# Editing a nanobody against a DUF1064 domain-containing protein

The target is a DUF1064 domain-containing protein from a marine sediment metagenome.

Target sequence: MNKYGAVRTFSALCGRQFDSKAEMRRAEELALMEKGDLIMDLEYQVKFVLCAKPRITITVDFKYYDCEKRLKVHEDVKGILTRDFRTKMAWLEQLHGIQVILSGNQDKLWKGY

Starting nanobody, numbered sequentially along the chain: QVQLVESGGGLVQPGGSLRLSCAASGFNLKDYAPSWVRQAPGEGFEWVSSIIRGGIIKDGDSAKGRFTTSRDDAKNTLYLQMSNLQPEDTGVYYCATWGEKRGILRIDSWGQGTQVTVSS

Backbone model:
């Protein structure tokens, strides 16, 4: 259980548990897109090491390849965007050129939510 | 106003056939990847088929050999011809489109669904 009290949910479609309903809803949407060949190589909870000593990491909710745009997407479903996470996103971009896209508040477009 | 309306569901006996329709308004289906998705009672969503860019049809495992997906651009309508239906095909069938919003790909619209029930 994370410190913000988010309800964990299990998705049979994705075969795993998620930290929140919002994350699960997006994960199931992405999984359907992958089955439809709109994206590929969907990964969950992708960890990057920002610093080895002291050890500092960032975990991004999703990584996938957008088949139309022909580029990798790193995406995080924001519930609470902390200063710590903002700092880590900037650090990730500096180190690896990775920009994390934030995908909160999309529930009105997804039927199951 | 963007709208997707499914129709053609009903009750059929095992081995029967149904043709589902999804009429779109407010946008052109050919500019998206229109798809059929279904949900059985008490279960998650299952992808059935899509027509992707270039008119290529991608079928899920449940559709191969039994279902035919097509699109009529003049009527702006997506179809699913289902044959040899079995009890496990029972569920609500939705049409859905994908689009891009704020730099990410997501399901842009869903219809309200049409019930398919296969039972003796």
């Amino acid at each position: 259980m994370n410190k913000y009290g988010a309800v964990r949910t299990f998705s049979a479609l994705c075969g795993r548990q998620f930290d929140s309903k919002a994350e699960m809803r997006r994960a199931e949407e992405l999984a359907l897109m992958e089955k439809g060949d709109l994206i590929m190589d969907l990964e969950y909870q992708v960890k990057f090491v920002l610093c080895a000593k002291p050890r500092i990491t960032i975990t991004v909710d999703f990584k996938y390849y957008d088949c139309e745009k022909r580029l990798k997407v790193h995406e995080d479903v924001k519930g609470i965007l902390t200063r710590d996470f903002r700092t880590k996103m900037a650090w990730l971009e500096q180190l690896h050129g990775i920009q994390v896209i934030l995908s909160g508040n999309q529930d009105k477009l997804w039927k199951g939510y | 106003q963007v709208q997707l309306v499914e129709s053609g569901g009903g009750l059929v006996q095992p081995g029967g056939s149904l043709r589902l329709s999804c009429a779109a308004s407010g946008f052109n289906l050919k500019d998206y990847a229109p798809s059929w998705v279904r949900q059985a009672p008490g279960e998650g969503f299952e992808w059935v088929s899509s027509i992707i860019r270039g008119g290529i049809i991608k079928d899920g495992d449940s559709a191969k050999g039994r279902f035919t997906t097509s699109r009529d651009d003049a009527k702006n309508t997506l179809y699913l011809q289902m044959s040899n239906l079995q009890p496990e095909d029972t569920g609500v069938y939705y049409c859905a489109t994908w689009g891009e919003k704020r730099g990410i790909l997501r399901i842009d619209s869903w219809g309200q669904g049409t019930q398919v029930t296969v039972s003796s």

Every structure and binding outcome here is predicted by computer, and none is measured.

## CDR3 and CDR2 at the target's charged surface

Would you expect I107D to help this binder engage the target?

The binder's Ile107, in CDR3, rests against target Glu29 and Trp110, and its backbone hydrogen-bonds to Glu29. The edit is predicted to hinder engagement, so it is dropped. The variant cannot be placed reliably on the target. Aspartate probably suffers both from losing hydrophobic surface and from bringing a negative charge next to Glu29.

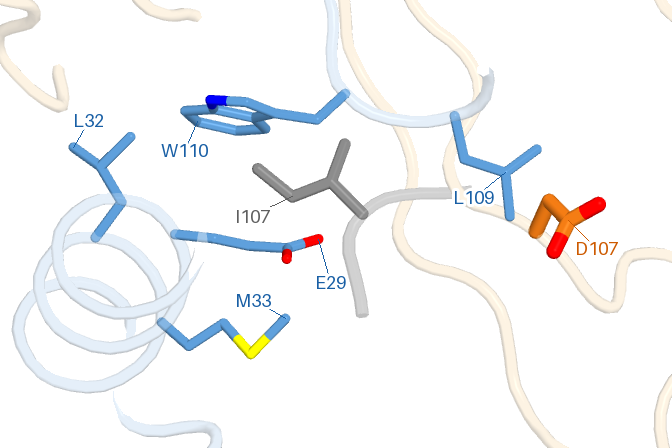
I107D, overlaid on the parent's pose near target Glu29 and Trp110, with the old side chain gray, the new one orange and target residues blue. Throughout, dashed lines are the polar contacts of just the one model drawn; a bond that most other predictions lack is treated as absent in the text.

Is K58R bad news for binding?

The binder's Lys58, in CDR2, forms a salt bridge with target Asp37. The predicted news is neutral, and the parent sequence, the best design so far, keeps its lysine. Arginine lies against Asp37 without the salt bridge, though its positive charge presumably still suits this acidic spot.

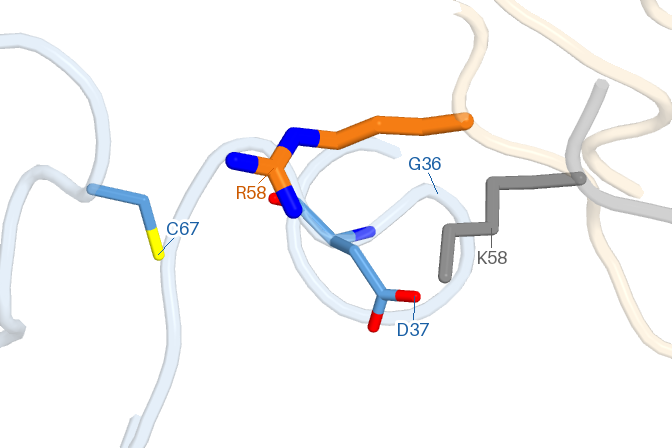
K58R beside target Gly36, Asp37 and Cys67.

Does K58R/I104T improve binding, or is it a liability?

Binder Lys58 pairs with target Asp37, while Ile104, in CDR3, sits against target Ile101 and Ser103. The pair is a predicted liability and is discarded. Its binding geometry is uncertain. Since K58R alone makes little difference, suspicion falls on threonine, which is smaller and more polar than isoleucine.

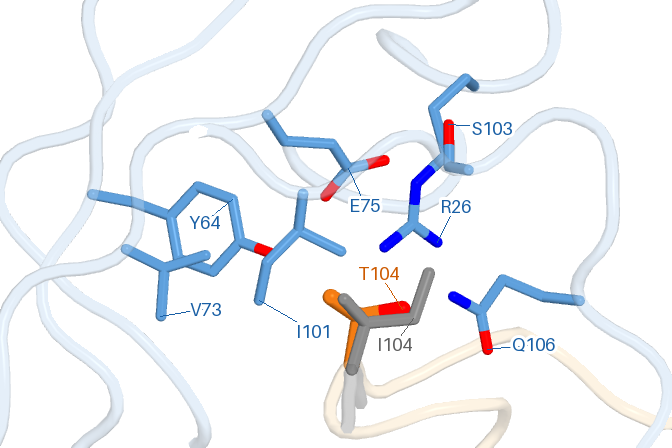
I104T near target Glu75, Ile101 and Ser103.

What does R53K do to the strength of the complex?

The binder's Arg53, in CDR2, makes a salt bridge with target Glu68. Nothing notable happens to the predicted strength, and arginine stays. Lysine forms the same bridge, suggesting that either positive side chain can serve here.

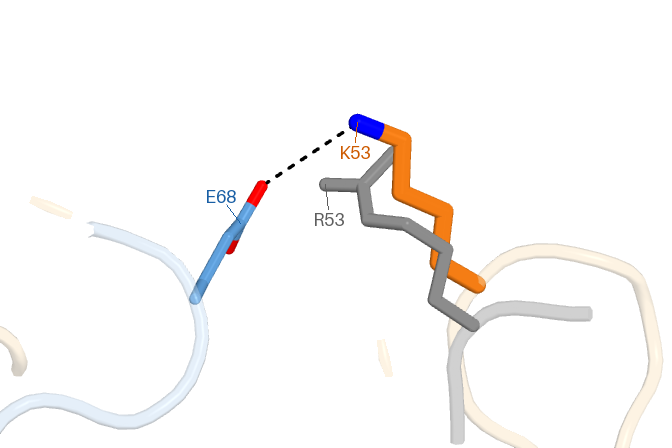
R53K beside target Glu68.

How does the R106E variant bind compared with the parent sequence?

The binder's Arg106, in CDR3, only grazes target Arg26, Glu29 and Met33. The variant is predicted to bind more weakly and is set aside. No dependable arrangement of the complex emerges. Such light contacts explain little, but reversing the charge near Glu29 may turn an attraction into a repulsion.

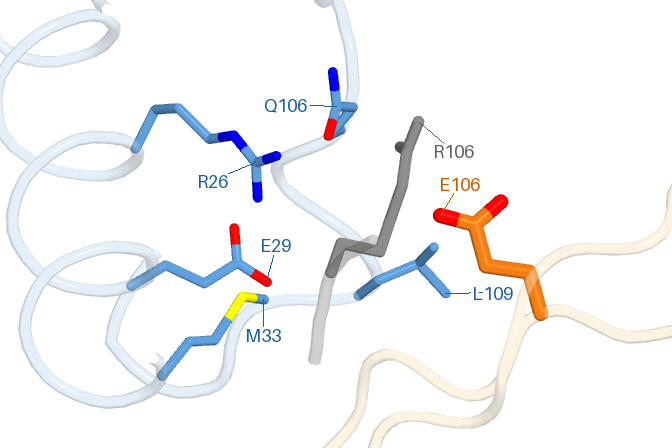
R106E, overlaid on the parent's pose near target Arg26, Glu29 and Met33.

Would you expect R106E/S109I to help engagement?

Binder Arg106 brushes target Arg26, Glu29 and Met33, and Ser109, also in CDR3, has no consistent partner on the target. The pair should hinder engagement, according to the prediction, and neither edit is kept. The placement is again unreliable. Isoleucine at 109 evidently does not make up for the charge reversal.

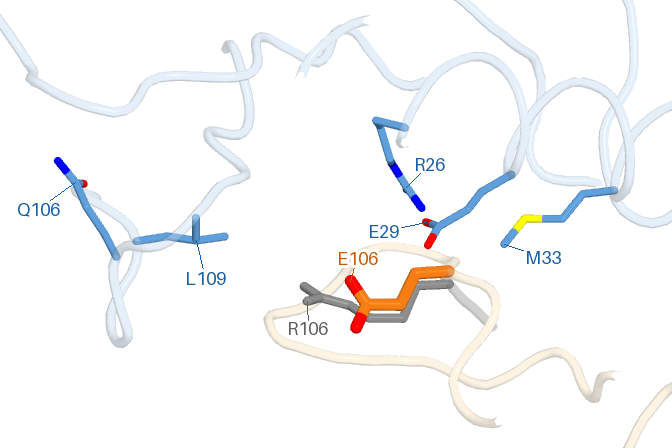
R106E near target Arg26, Glu29, Met33 and Leu109.

## The middle of CDR3

Is R102D/I104L bad news for binding?

Binder Arg102 lightly touches target Ile101 and Gln106, while Ile104 lies against target Ile101 and Ser103. Predicted binding is about the same, so the parent sequence stands. The variant's position on the target is doubtful, which limits interpretation. Leucine may preserve enough hydrophobic bulk and Arg102 may contribute little, but the two effects could also cancel.

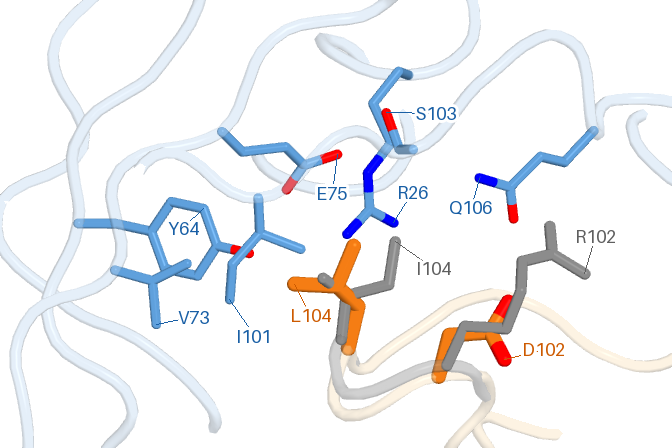
R102D/I104L near target Ile101, Ser103 and Gln106.

Does L105M improve binding, or is it a liability?

The binder's Leu105 nestles against target Met33 and Leu38, with a backbone hydrogen bond to Arg26. The edit is computed to be neutral, and leucine remains. Methionine is a plausible hydrophobic substitute of similar size, although the modelled complex is too uncertain to show whether it keeps those contacts.

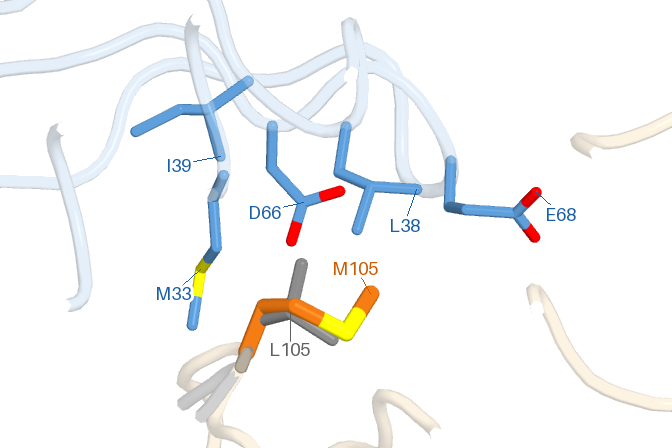
L105M near target Met33, Leu38 and Ile39.

What does I104S do to the strength of the complex?

Binder Ile104 covers target Ile101 and Ser103. The edit is predicted to weaken the complex and is not kept. Serine yields no trustworthy binding geometry. Taken with the threonine and leucine variants, this suggests that position 104 needs a sizeable nonpolar side chain.

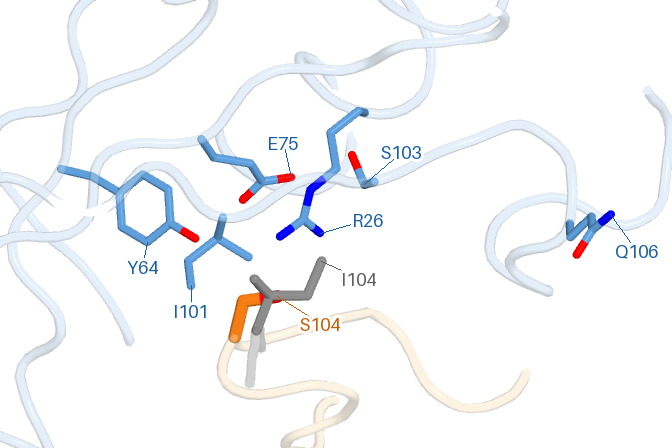
I104S near target Tyr64, Ile101 and Ser103.

## CDR3 around target Lys69 and Met33

How does the E100Y variant bind compared with the parent sequence?

The binder's Glu100, in CDR3, forms a salt bridge with target Lys69. The variant is predicted to bind far more tightly and becomes the parent sequence. Tyr100 hydrogen-bonds to target Asp66 and lies against both Asp66 and Lys69. Elsewhere, the backbone of binder Gly103 gains a hydrogen bond to Lys69, and binder Arg106 settles against target Arg26.

Tyrosine probably fits this mixed-charge site because it offers a ring for the lysine's hydrocarbon stem and a hydroxyl for the aspartate. It also removes a negative charge from the neighborhood of Asp66.

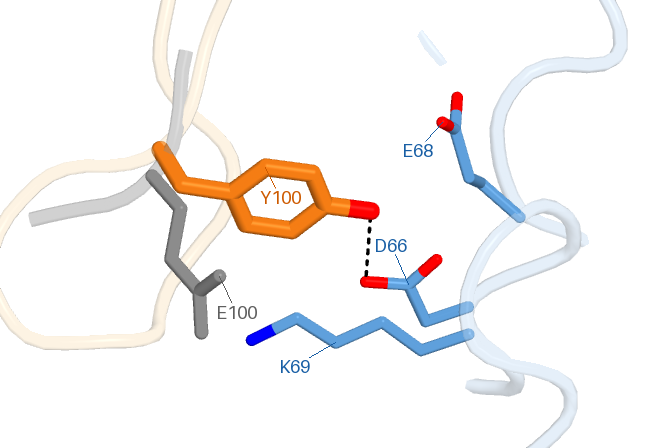
E100Y beside target Asp66, Glu68 and Lys69.

Would you expect Y100W to help engagement?

Binder Tyr100 contacts target Asp66 and Lys69 and hydrogen-bonds to the former. The edit is expected to hinder engagement, so tyrosine stays. Tryptophan keeps a hydrogen bond to Asp66, touches both residues and also reaches target Glu68, but binder Gly103 loses its backbone bond to Lys69. The larger ring may nudge the loop out of its preferred fit.

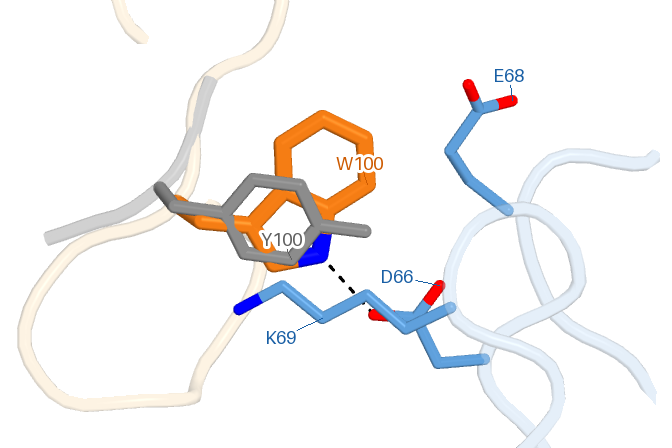
Y100W beside target Asp66, Glu68 and Lys69.

Is L105E/I107F bad news for binding?

In the current parent sequence, Leu105 rests on target Met33 and Ile107 on target Glu29, with backbone hydrogen bonds to Arg26 and Glu29 respectively. Predicted binding suffers badly, and both edits are dropped. The variant has no convincing placement. A charge against Met33 or a bulky ring at 107 could each disrupt the fit, and their effects cannot be separated.

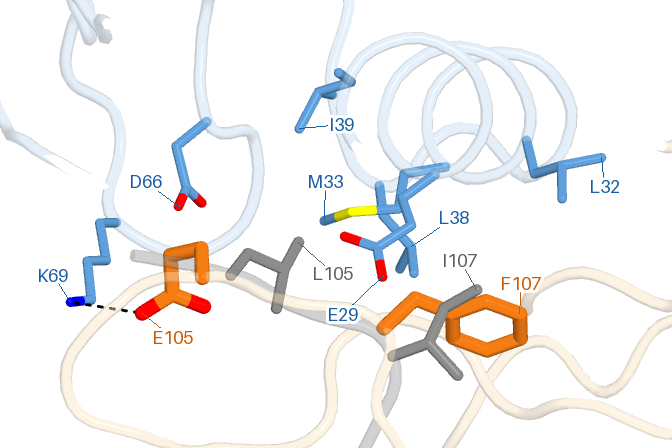
L105E/I107F near target Glu29, Leu32, Met33 and Leu38.

Does G103L/I104V improve binding, or is it a liability?

Binder Gly103 makes a backbone hydrogen bond to target Lys69, and Ile104 touches target Glu75, Ile101 and Ser103. The pair is a predicted liability and is not carried forward.

Binder Leu103 keeps the Lys69 bond and reaches target Ile101, Asp107, Lys108 and Leu109. Val104 retains Ile101 and adds a backbone bond to target Asp107, but loses Glu75 and Ser103. Binder Trp98 also meets target Leu32. The added contacts may come at the cost of strain where glycine once allowed flexibility, or of a poorer fit at 104.

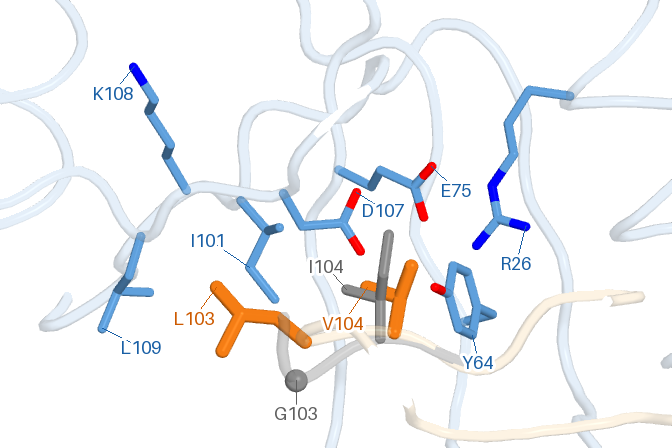
G103L/I104V near target Glu75, Ile101, Asp107, Lys108 and Leu109.

What does G103A/I104E do to the strength of the complex?

The binder's Gly103 bonds through its backbone to target Lys69, while Ile104 sits among target Glu75, Ile101 and Ser103. The predicted complex is much weaker, and the parent sequence is unchanged. The binding geometry is unresolved. Glutamate would put a negative charge near Glu75 at a position that seems to prefer hydrocarbon, and alanine could also restrict the loop.

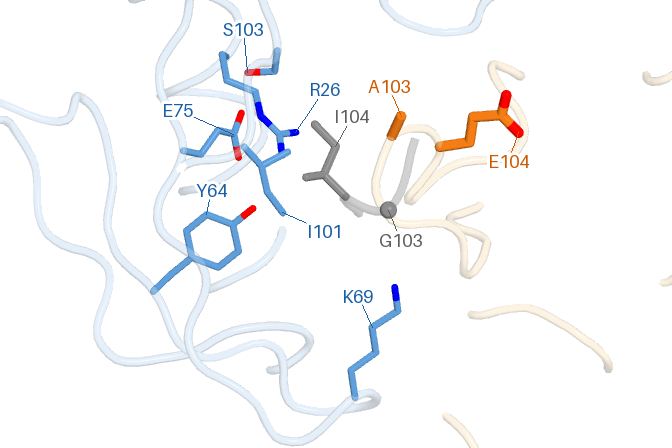
G103A/I104E, overlaid on the parent's pose near target Lys69, Glu75 and Ile101.

## CDR2 and the flanks of CDR3

How does the I52F/Y100F variant bind compared with the parent sequence?

Binder Ile52, in CDR2, skims target Gly36 and Leu38. Tyr100 lies against target Asp66 and Lys69 and hydrogen-bonds to Asp66. The variant is predicted to bind far more weakly and is discarded. It cannot be positioned with any certainty. Phenylalanine at 100 lacks the hydroxyl for Asp66, which is a plausible cause, but the added bulk at 52 may matter too.

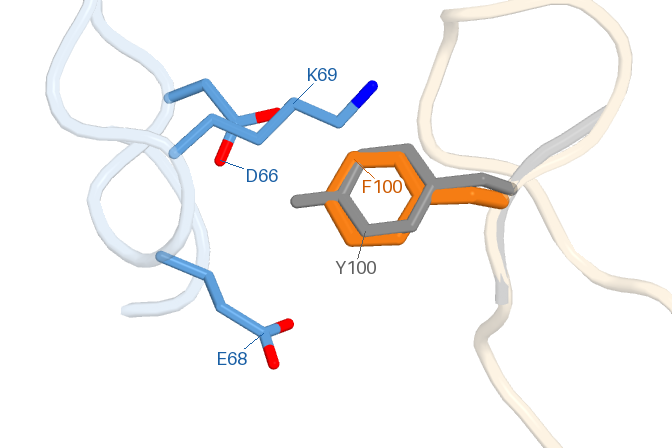
Y100F near target Asp66, Glu68 and Lys69.

Would you expect R106Y/S109F to help engagement?

Binder Arg106 now lies against target Arg26, despite their like charges, and against Glu29, with which it forms a salt bridge. Binder Ser109 has no regular contact. The pair is predicted to hinder engagement and is dropped. Tyr106 only brushes target Arg26, Glu29 and Met33, and Phe109 finds no lasting partner, although binder Trp98 gains target Leu32. Losing the salt bridge is a likely cost, consistent with the R106E result.

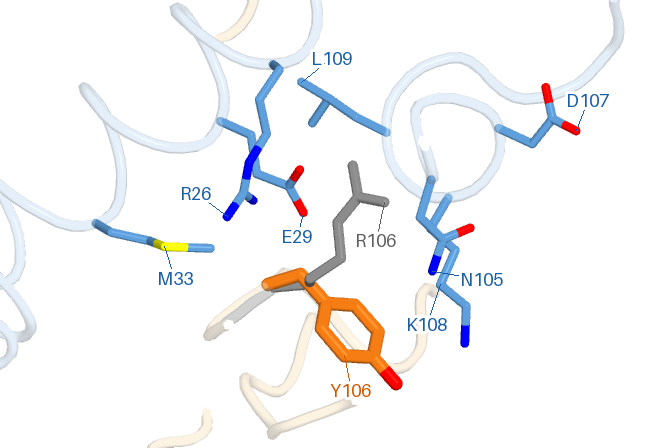
R106Y near target Arg26, Glu29 and Met33.

Is I52K/D108H bad news for binding?

Binder Ile52 makes only glancing contact with target Gly36 and Leu38, and Asp108, in CDR3, has no stable contact. The news is good: predicted binding rises sharply, and this variant becomes the parent sequence.

Lys52 lies against target Asp37 and hydrogen-bonds to its backbone, while His108 just grazes target Leu109. Binder Lys58 gains contact with target Gly36, Trp98 gains target Leu32, and Arg106 hydrogen-bonds to the backbone of target Ser103. Lysine appears to suit the acidic spot at Asp37, and removing Asp108 may ease repulsion from the target's acidic residues. Neither edit is tested alone, so the gain belongs to the pair.

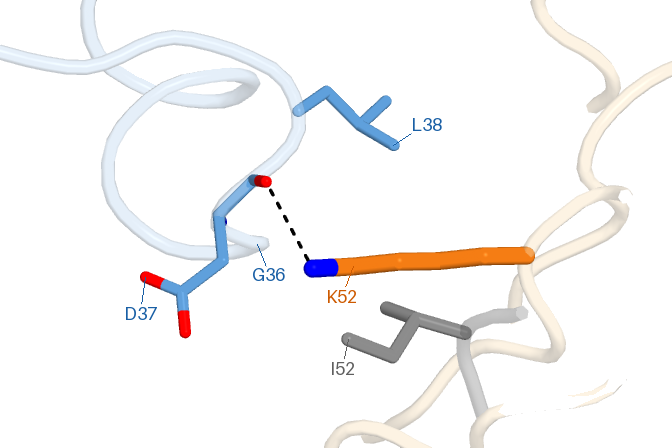
I52K beside target Gly36, Asp37 and Leu38.

Does I107L improve binding, or is it a liability?

Binder Ile107 now touches target Glu29 and Leu109, with its backbone bonded to Glu29. The edit is a predicted liability, so isoleucine stays. Leucine keeps both interactions with Glu29 but trades target Leu109 for Trp110. In the binder's framework, Val37 loses target Leu32, and Phe45 loses target Lys111 and Gly112. Isoleucine's particular branching may help seat the target's C-terminal stretch against the framework.

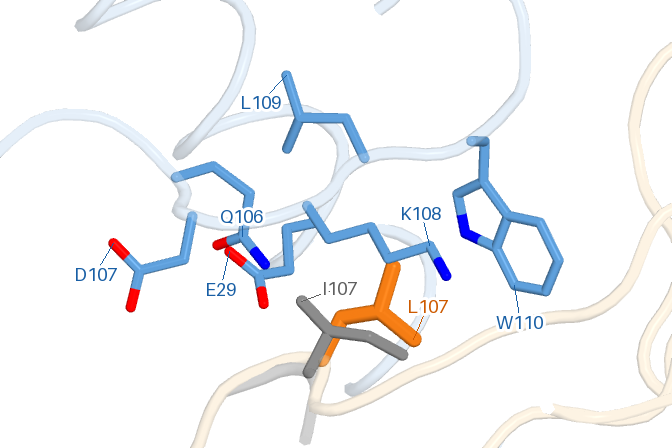
I107L near target Glu29, Leu109 and Trp110.

What does W98R/Y100L do to the strength of the complex?

Binder Trp98, in CDR3, covers target Leu32, Met33 and Leu38. Tyr100 contacts target Lys69 and hydrogen-bonds to Asp66. The pair is predicted to weaken the complex greatly, and neither edit is kept.

The binder shifts on the target. Arg98 keeps Leu38 and forms a salt bridge with target Glu68, while Leu100 scarcely reaches Lys69. Binder Lys52 gains a salt bridge to target Asp37, and Arg106 and Ile107 pick up target Glu29 and Leu32 respectively. However, binder Phe45, Trp47 and Lys58 lose target Gly112, Leu32 and Gly36 respectively. The new charge pairs probably cannot replace two well-fitted aromatic rings.

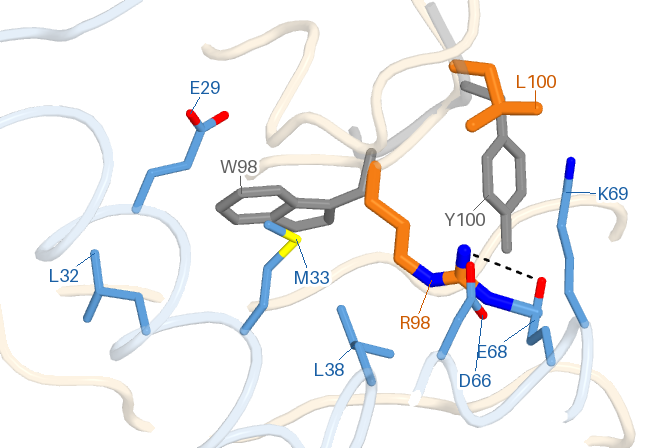
W98R/Y100L near target Leu32, Met33, Leu38, Asp66, Glu68 and Lys69.

## What this target wants from a binder

The best design carries I52K/E100Y/D108H. It is predicted to bind far better than the starting nanobody, and its interface is modelled with confidence.

Final sequence: QVQLVESGGGLVQPGGSLRLSCAASGFNLKDYAPSWVRQAPGEGFEWVSSIKRGGIIKDGDSAKGRFTTSRDDAKNTLYLQMSNLQPEDTGVYYCATWGYKRGILRIHSWGQGTQVTVSS

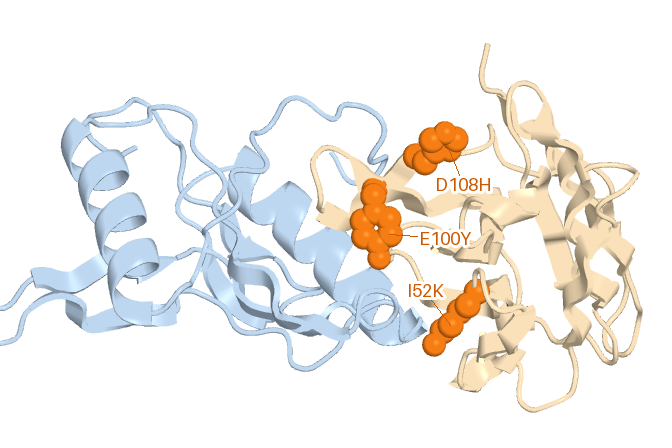
The whole final complex, with the target pale blue, the binder pale orange and the side chains that differ from the start as orange spheres.

The predictions favor hydrophobic cover for target Leu32, Met33 and Leu38, supplied by binder Trp98 and Leu105 together with framework Val37, Phe45 and Trp47. Binder Phe45, Tyr94, Trp110 and Gly111 hold the target's C-terminal stretch, though none of these framework positions is varied here.

In CDR3, they favor tyrosine at 100, with its ring and hydroxyl facing target Asp66 and Lys69. They also favor a large aliphatic side chain at 104, leucine or possibly methionine at 105, and isoleucine specifically at 107. Glycine at 103 is the safest choice, although it is only ever replaced alongside another edit.

Around these contacts, the predictions favor positive binder side chains facing the target's acids: Lys52 and Lys58 at Asp37, arginine or lysine at 53 for Glu68, and Arg106 at Glu29. The support for Lys52 comes jointly with His108.

They argue against acidic residues from binder position 104 through 107, small polar residues at 104, and trading away the aromatic pair of Trp98 and Tyr100. Extra bulk or extra contacts alone do not improve predicted binding, and the better designs preserve CDR3's backbone hydrogen bonds to target Arg26, Glu29 and Lys69.